The target is an RRM domain-containing protein from Trypanosoma.

Target sequence: MSNRVCIRCPNSVSDEQALLRICSSFGDITDFSLLNSTSGSTTECAFQVEYEEAEDAVAAAGNMNGMEFDGSHLRVFVMRTGK

Starting antibody Fv, with VH and VL each numbered sequentially: VH: QVQLPESGPRLVKPSETLSLTCSVSGESIGSGFELLTWIRQHPGKGLEWIGNIDPKGGTKYSPSLKTRLTISIDTSKNQFYLRLNSATAADTAVYYCARLLFTISKPKGKFTLSAVWGQGTTVTVSS VL: DIVMTQSPLSLPVTPGEPASISCRSSQSLLNGKYKNLIDWYLQKPGQSPQLLIYLVSRRASGVPDRFSGSGSGTYFTLKISRVEAEDVGVYYCMQILHSPPTFGQGTKVEIK

The predicted pose of the binder on its target:
């Protein structure tokens, strides 16, 4: 189990600041990347977020998965180690 | 280091357009996870959010001002703008721009929010 | 719009003693099981506002550890463990979760 979370959003994310603030509420973030900035996807991560503590990544995935954001429902899960 | 001076006419006649420029210096806008914001403060009163724009041009506006309000950005000039049509005396205020940015603290790499505000410019709407 | 109500509106303080400012929202700011989106700003006399606290409880860069924030739901608190003369000014809370973002009316802290 890694410290990284994948966020998939079917629509492109328009409020990146709000999403980053929500992610930060679960713990200290050590890295984040916007990966799918031009279109939504159900198969690719829109964001990847790395937490300092693995427990915070688990909490983020558990709370954010299925959350309504920006007119759609997020898919959020902890990534495999090394990804 | 990063500074956000506001500029524009300090006196605006009723029914005319209030136009302000926020010039960002010290860092380029458009290269991070940032939000560029306008806030105002009426005489002797508290702060009121006007609206914001992200570097990709996405805007959000205060519902009370939305029908008169345009915020725009020019990343090549490192500037963003406030345009408020049909000004009235109720628009008399100190206007601030602000830049909110998530940054990485080195060497540990923790993300933190930084916020830098301009010094403010007083705009008076009066005949 | 979410109304943020601060108390007290005026807070005379003695240097070296603790101070506490509250901020109450007209609707719950809970976002599931995680922290609320509350910021605290200080506007010192003659200056523009500066960020003190974000995400309810995180200190902004350069903010002394005598400042702390807490709360959830509808009730939030900023505490200064030992007030210093440089802490005078107007403190504002701000909610960002619901559009539009809204500020409290401000709490003026001054040395008595």
């Amino acid at each position: 189990m890694s410290n990284r979370v994948c966020i998939r959003c079917p629509n492109s994310v328009s409020d990146e600041q709000a999403l980053l603030r929500i992610c930060s509420s679960f713990g200290d973030i050590t890295d984040f990347s916007l990966l799918n900035s031009t279109s939504g996807s159900t198969t690719e991560c829109a964001f990847q977020v790395e937490y300092e503590e693995a427990e915070d990544a688990v909490a983020a995935a558990g709370n954010m998965n299925g959350m309504e954001f920006d007119g759609s429902h997020l898919r959020v899960f902890v990534m495999r180690t090394g990804k | 280091q990063v500074q956000l001076p506001e500029s524009g006419p300090r006196l605006v006649k009723p029914s005319e357009t209030l136009s302000l420029t926020c010039s960002v210096s010290g860092e380029s806008i458009g290269s991070g996870f940032e939000l560029l914001t306008w806030i105002r403060q009426h005489p002797g009163k508290g702060l009121e959010w006007i609206g914001n724009i992200d570097p990709k041009g996405g805007t959000k506006y205060s519902p009370s001002l939305k029908t008169r309000l345009t915020i725009s950005i020019d990343t090549s000039k490192n500037q963003f703008y406030l345009r408020l049509n049909s000004a009235t005396a109720a628009d008399t205020a100190v206007y601030y721009c602000a830049r909110l940015l998530f940054t990485i603290s080195k060497p540990k790499g923790k993300f933190t929010l930084s916020a830098v505000w301009g010094q403010g410019t007083t705009v008076t709407v009066s005949s | 719009d979410i109304v943020m109500t601060q108390s007290p509106l005026s807070l005379p303080v003695t240097p070296g003693e603790p101070a506490s400012i509250s901020c109450r929202s007209s609707q719950s700011l809970l976002n599931g099981k995680y922290k609320n989106l509350i910021d605290w700003y200080l506007q010192k006399p003659g200056q523009s506002p500066q960020l003190l606290i974000y995400l309810v409880s995180r200190r902004a860069s350069g903010v002394p550890d005598r400042f702390s924030g807490s709360g959830s739901g509808t009730y939030f608190t900023l505490k200064i463990s030992r007030v210093e003369a440089e802490d005078v000014g107007v403190y504002y809370c701000m909610q960002i979760l619901h559009s539009p973002p809204t500020f409290g009316q401000g709490t003026k802290v001054e040395i008595k």

All structures and binding effects described here come from computation, not from measurement.

## Mutant 1: VH 101 and 109, VL 39

VH L101S and G109S with VL D39N seem to diminish predicted affinity sharply. In the starting design, which is the baseline, VL D39 forms a salt bridge with target R21. VH L101 only grazes target Q17, as VH G109 does target I29 and T30. The mutant has no reliable pose to inspect, but losing the charge opposite target R21 is a plausible cause.

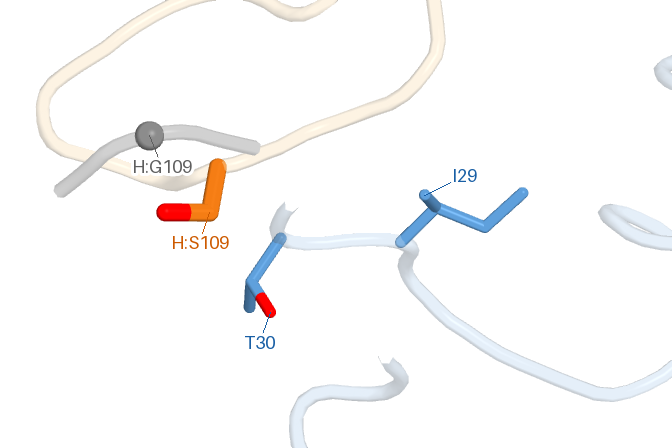
VH G109S near target I29 and T30, with the old side chain in gray, the new one in orange and target residues in blue. In every panel, a dashed line is a polar contact in that particular model; the text follows the consensus of the predictions, so the two can differ.

## Mutant 2: VH 35 and 102

Under VH L35I and F102V, predicted binding is impaired. In the baseline, VH L35 rests on target Q17, and VH F102 in CDR-H3 covers Q17, L20 and R21 on a target helix. Valine probably cannot span that surface as a ring does, although the mutant's placement is too uncertain to confirm this. Neither mutation is kept.

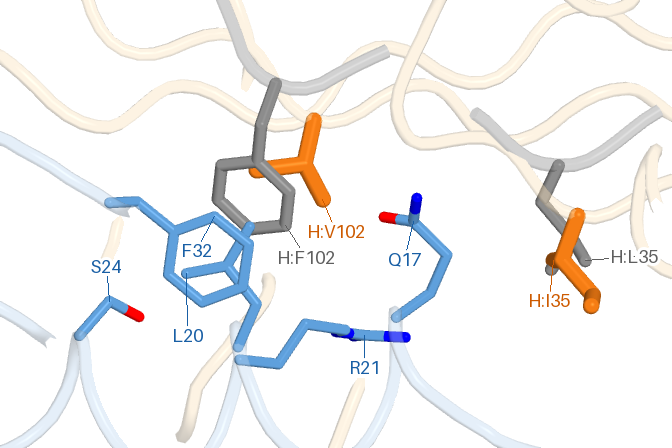
VH F102V and L35I with target Q17, L20, R21, S24 and F32.

## Mutant 3: VH 102 and 113

For VH F102V with L113Y, the computed verdict is strongly unfavorable. The VH F102 ring is again removed, while a bulkier tyrosine replaces VH L113, which only skims target Q17 and R21. No dependable pose results. Repeated losses with VH F102V suggest that this position needs a large side chain, though neither mutant isolates it.

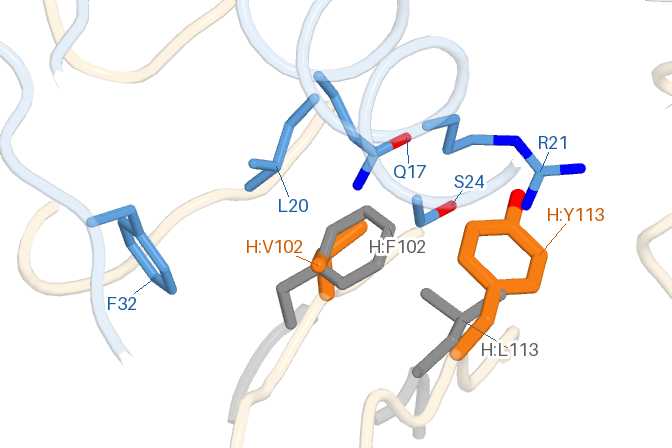
VH F102V and L113Y with target Q17, L20, R21, S24 and F32.

## Mutant 4: VL 33 and 34

Should VL K33N and Y34V be adopted, the target is expected to be held about as tightly. In CDR-L1, VL K33 lies against target N63, and VL Y34 against target I22, F26, N63 and M67. The asparagine only brushes the target, and the valine keeps just I22 and F26. Elsewhere, VH K60 gains a salt bridge with target D70, which may offset the lost packing. The baseline stands.

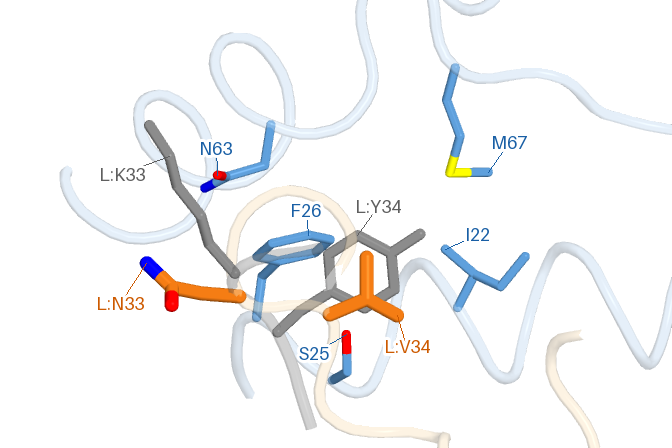
VL Y34V and K33N with target I22, S25, F26, N63 and M67.

## Mutant 5: VH 33 and 109, VL 55

The combination of VH F33V, VH G109T and VL L55Y is worth a look, because it impairs modelled binding. In the baseline, VH F33 sits against target L20 and F32 and hydrogen-bonds through its backbone to target Q17. VL L55 meets target R21 and S24, while VH G109 hardly engages. Valine may underfill the hydrophobic patch, or tyrosine may crowd the helix, but without a credible pose the cause stays open.

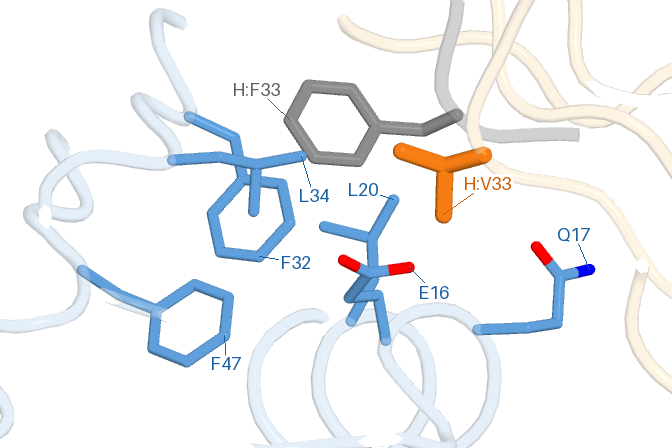
VH F33V with target E16, Q17, L20, F32, L34 and F47.

## Mutant 6: VH 60, VL 33 and 34

VH K60L with VL K33M and Y34I leaves the predicted stability of the complex about unchanged. The pose, however, is different. VH L60 gives up the lysine's salt bridge with target D15 and lies on target G27. VL I34 moves to target L20 and F32, and VL M33 just reaches target L34. The tie therefore says little about these side chains in the original pose, and the baseline is retained.

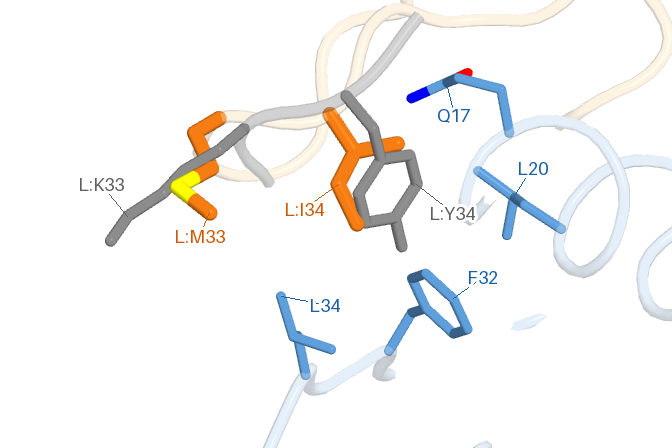
VL Y34I and K33M with target Q17, L20, F32 and L34, the old binder laid onto the new pose.

## Mutant 7: VH 109, VL 96

VH G109L with VL I96R appears to cut predicted affinity severely. Both original residues make only glancing contact, VH G109 with target I29 and T30, and VL I96 with target R21. The mutant cannot be placed with confidence. An arginine beside target R21 could repel it, and replacing glycine could strain CDR-H3.

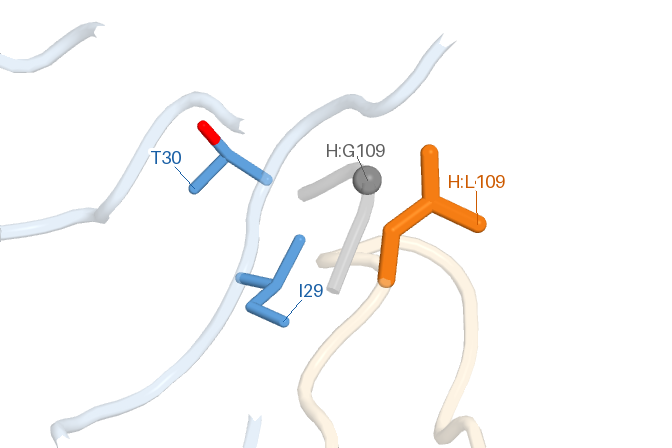
VH G109L with target I29 and T30.

## Mutant 8: VH 33, 56 and 109

Modelled binding under VH F33I, K56A and G109Y is roughly preserved. VH I33 still covers target L20 and F32 and also meets E16. VH A56 loses the lysine's salt bridge with target E16, and VH Y109 merely brushes target T30. In this combination, the ring, the salt bridge and the glycine all look dispensable, but nothing is carried forward.

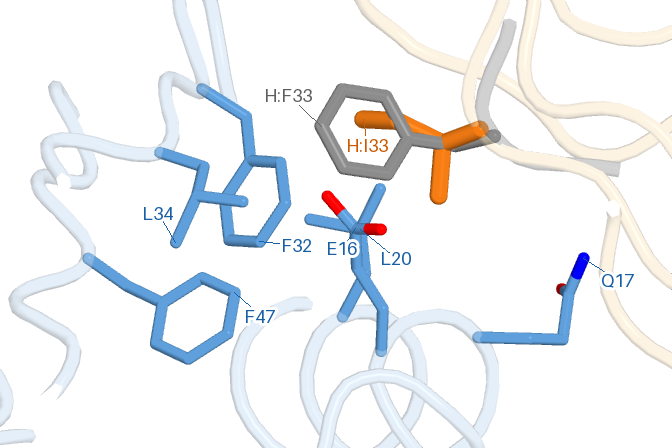
VH F33I with target E16, Q17, L20, F32, L34 and F47.

## Mutant 9: VH 111, VL 35 and 39

For VH F111N with VL K35N and D39F, the predicted verdict is unfavorable. In the baseline, VH F111 pairs its backbone with that of target I29 and packs along target I29, D31 and F32, where a loop enters a strand. VL K35 touches target S25, and VL D39 pairs with target R21. The mutant yields no trustworthy pose, and either the missing ring or the missing negative charge could be responsible.

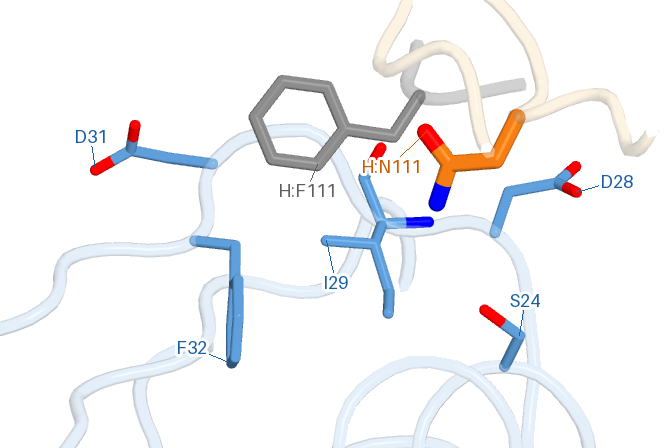
VH F111N with target S24, D28, I29, D31 and F32.

## Mutant 10: VH 110, VL 58

With VH K110S and VL R58K adopted, the target is predicted to be held more weakly. VH K110 forms salt bridges with target D28 and E52. VL R58 also pairs with target D28 and hydrogen-bonds to the target backbone at S24 and G27. Lysine keeps the charge but lacks arginine's broad array of hydrogen-bond donors, and serine is short and neutral. Either change could loosen this region, though the mutant's pose is unresolved.

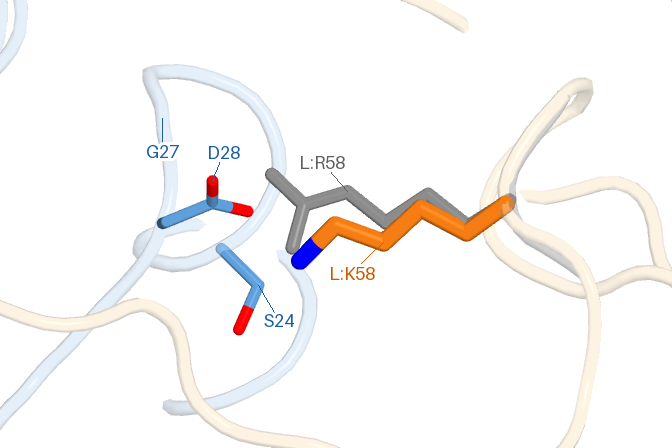
VL R58K with target S24, G27 and D28, the mutant laid onto the baseline's pose.

## Mutant 11: VH 54 and 110, VL 38

VH D54N and K110F with VL I38L merit a look, because together they improve predicted binding. VH F110 gives up the lysine's salt bridges and instead lies across target D28, T30 and E52. VH N54 grazes target D15 as well as S14, and VL residue 38 has no lasting target contact before or after. Elsewhere, VH F33 gains packing with target E16, and VL L55 with target S25.

A positive charge at VH 110 thus seems unnecessary when a large side chain covers the surface. Removing an acid near target D15 may also help. All three mutations enter the baseline.

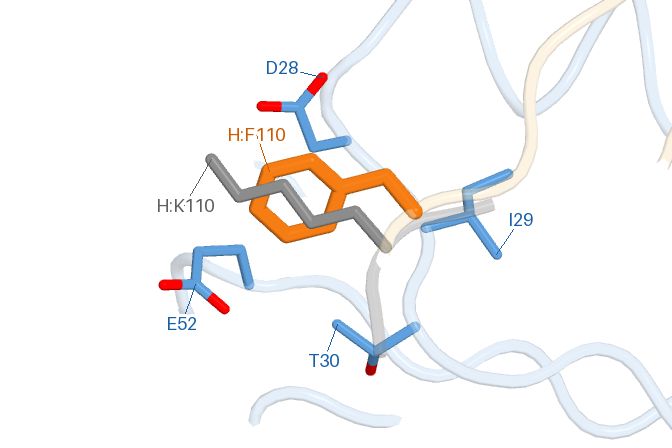
VH K110F with target D28, I29, T30 and E52.

## Mutant 12: VH 113, VL 34

The computed outcome of VH L113Y with VL Y34F is a less stable complex. VH Y113 packs and hydrogen-bonds with target R21, which the leucine scarcely reaches. VL F34 meets target I22, F26, N63 and M67, whereas the tyrosine has no persistent contact in this baseline. VH F102 and VL I96 gain packing too. These added contacts do not explain the loss, and the baseline stays.

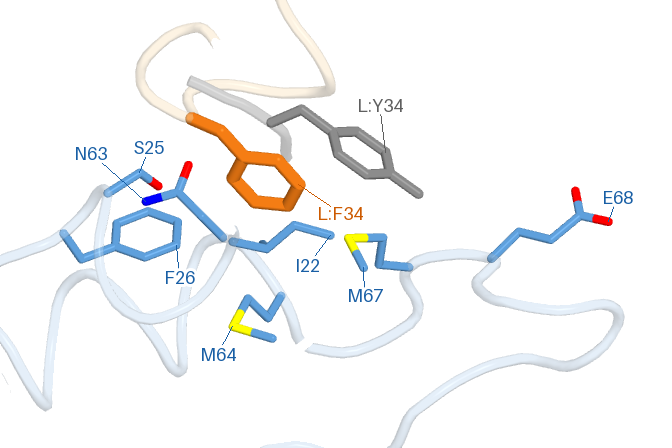
VL Y34F with target I22, S25, F26, N63, M64, M67 and E68.

## Mutant 13: VH 35 and 102

VH L35H with F102W seems to enhance predicted affinity. Where the leucine only leans on target Q17, VH H35 packs and hydrogen-bonds with both target D15 and Q17. VH W102 keeps the phenylalanine's hold on target Q17, L20 and R21 and extends to S24. Histidine plausibly suits the polar start of the helix, while the larger ring covers another turn of it. This fits the losses seen with valine at VH 102. Both mutations join the baseline.

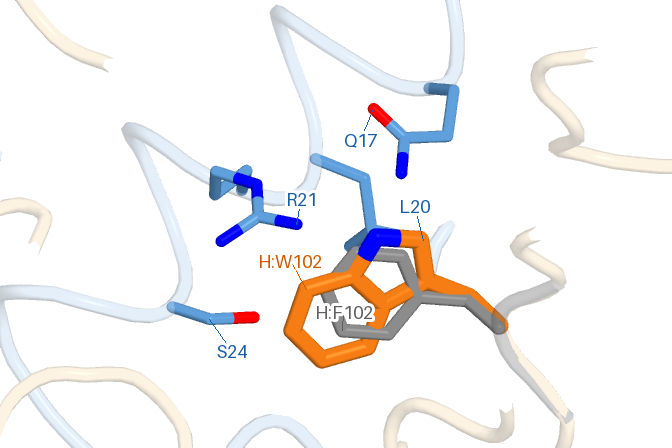
VH F102W with target Q17, L20, R21 and S24.

## Mutant 14: VL 34 and 39

Under VL Y34D and D39Q, modelled binding is greatly impaired. In the current baseline, VL Y34 rests on target I22, F26 and M67, a hydrophobic patch that should suit aspartate poorly. Glutamine at VL 39 cannot keep the salt bridge with target R21. No convincing pose emerges, as with asparagine and phenylalanine at that position, which suggests that the charge matters.

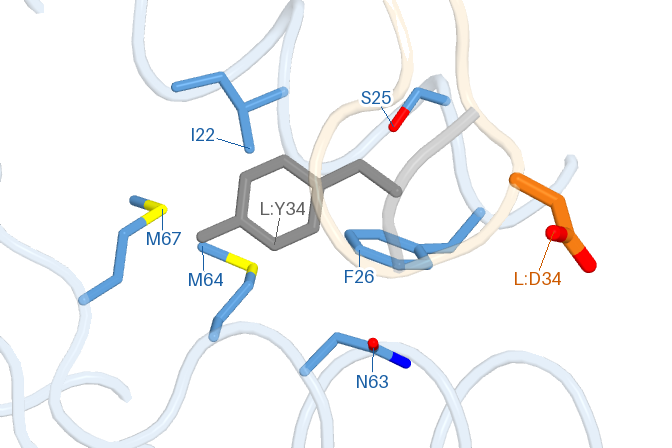
VL Y34D with target I22, S25, F26, N63, M64 and M67, the mutant laid onto the baseline's pose.

## Mutant 15: VH 33, VL 31

For VH F33I with VL N31Y, the predicted verdict is heavily unfavorable. VH I33 keeps target E16 and F32 but trades L20 for Q17. VL N31 only skims target M67, whereas the tyrosine presses on target I22 and M67 and hydrogen-bonds to the backbone of target E68. VL L55 gains packing with target R21, but VH H35 loses its packing with target D15, and VH K56 its contacts with target V13 and S14.

Since VH F33I is tolerated in mutant 8, the tyrosine may be tilting the binder away from these VH contacts. The backgrounds differ, however, so the isoleucine could also contribute.

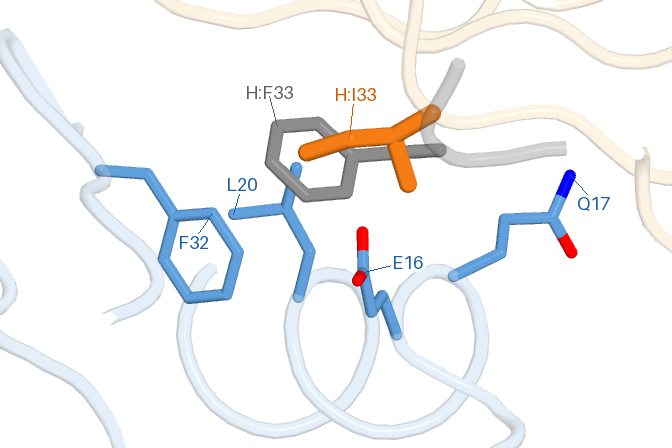
VH F33I with target E16, Q17, L20 and F32.

## Mutant 16: VH 32 and 33

Should VH G32S and F33L be adopted, the target is expected to be held more tightly. The glycine has no stable target contact, while VH S32 touches and hydrogen-bonds to target E16. VH L33 retains the ring's contacts with target E16, L20 and F32, and VH W102 gains a hydrogen bond to the backbone of target Q17. The pair probably works by adding a polar contact while keeping the hydrophobic patch covered. It is carried into the baseline.

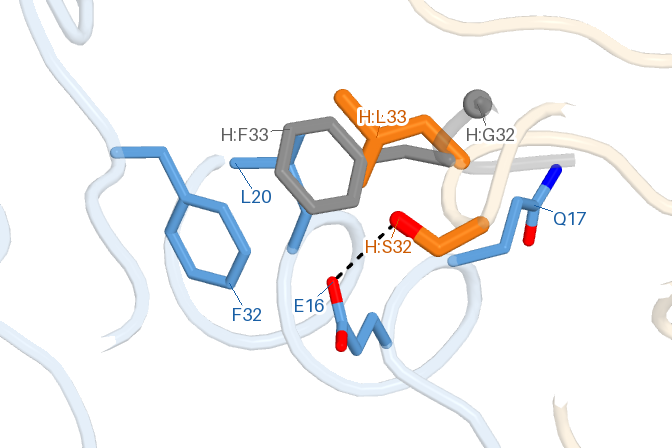
VH F33L and G32S with target E16, Q17, L20 and F32.

## Mutant 17: VH 32 and 109

VH S32W with G109N deserves a look, because it sharply impairs computed binding. VH W32 spreads over target E16, F32, S33, L34 and F47 but lacks the serine's hydrogen bond to E16. VH N109 stays marginal, grazing target T30. VH L33 loses packing with target E16 and VH I104 with target T30, although VH K60 and F111 gain some. The lost hydrogen bond and displaced neighbors may outweigh the wider contact, and the baseline is kept.

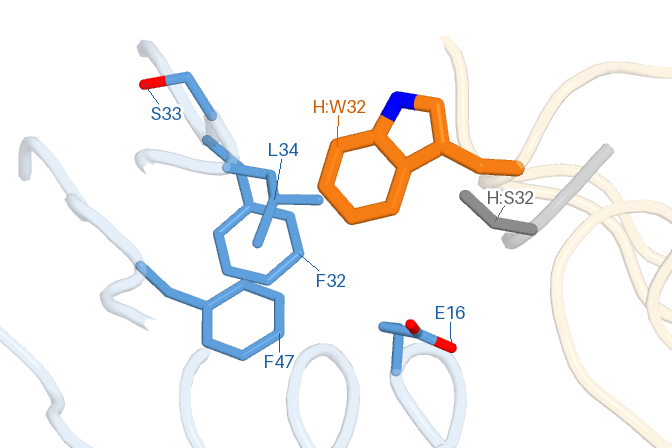
VH S32W with target E16, F32, S33, L34 and F47.

## What the predictions favor

The best design is mutant 16, predicted to bind far better than the start. It carries VH G32S, F33L, L35H, D54N, F102W and K110F, along with VL I38L.

Final sequence: VH: QVQLPESGPRLVKPSETLSLTCSVSGESIGSSLEHLTWIRQHPGKGLEWIGNINPKGGTKYSPSLKTRLTISIDTSKNQFYLRLNSATAADTAVYYCARLLWTISKPKGFFTLSAVWGQGTTVTVSS VL: DIVMTQSPLSLPVTPGEPASISCRSSQSLLNGKYKNLLDWYLQKPGQSPQLLIYLVSRRASGVPDRFSGSGSGTYFTLKISRVEAEDVGVYYCMQILHSPPTFGQGTKVEIK

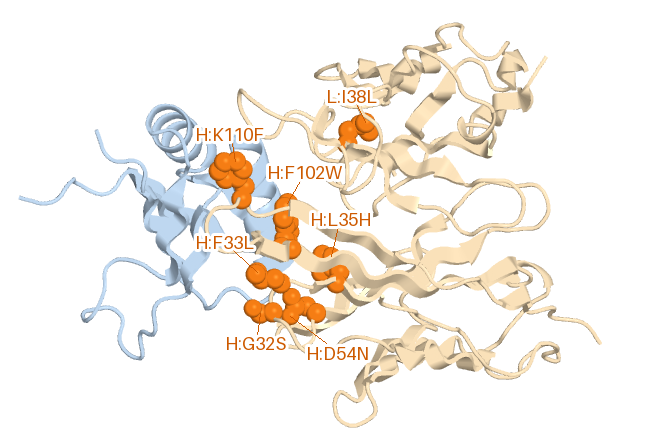
The final complex, with the target in pale blue, the binder in pale orange and the side chains that differ from the start as orange spheres.

Every mutant combines mutations, so preferences at single positions are inferences. Along the target helix from E16 to F26, the predictions favor a large aromatic at VH 102, an acid at VL 39 opposite target R21, and a hydrophobic residue such as leucine at VH 33 over target L20 and F32. For target D15, E16 and Q17, they favor polar partners: a small serine at VH 32 and histidine at VH 35, with VH K60 supplying a countercharge.

Along target D28 to F32, they favor aromatics at VH 110 and 111, with arginine at VL 58 engaging target D28 and the nearby backbone. VL 34, beside target F26, appears to tolerate a smaller hydrophobic residue.

The predictions argue against neutralizing VL D39, shrinking VH 102, putting small polar residues at VH 110 or 111, and placing a positive charge near target R21. Bulky aromatics at VH 32, VH 113 and VL 31 also accompany weaker predicted binding, even where they add contacts.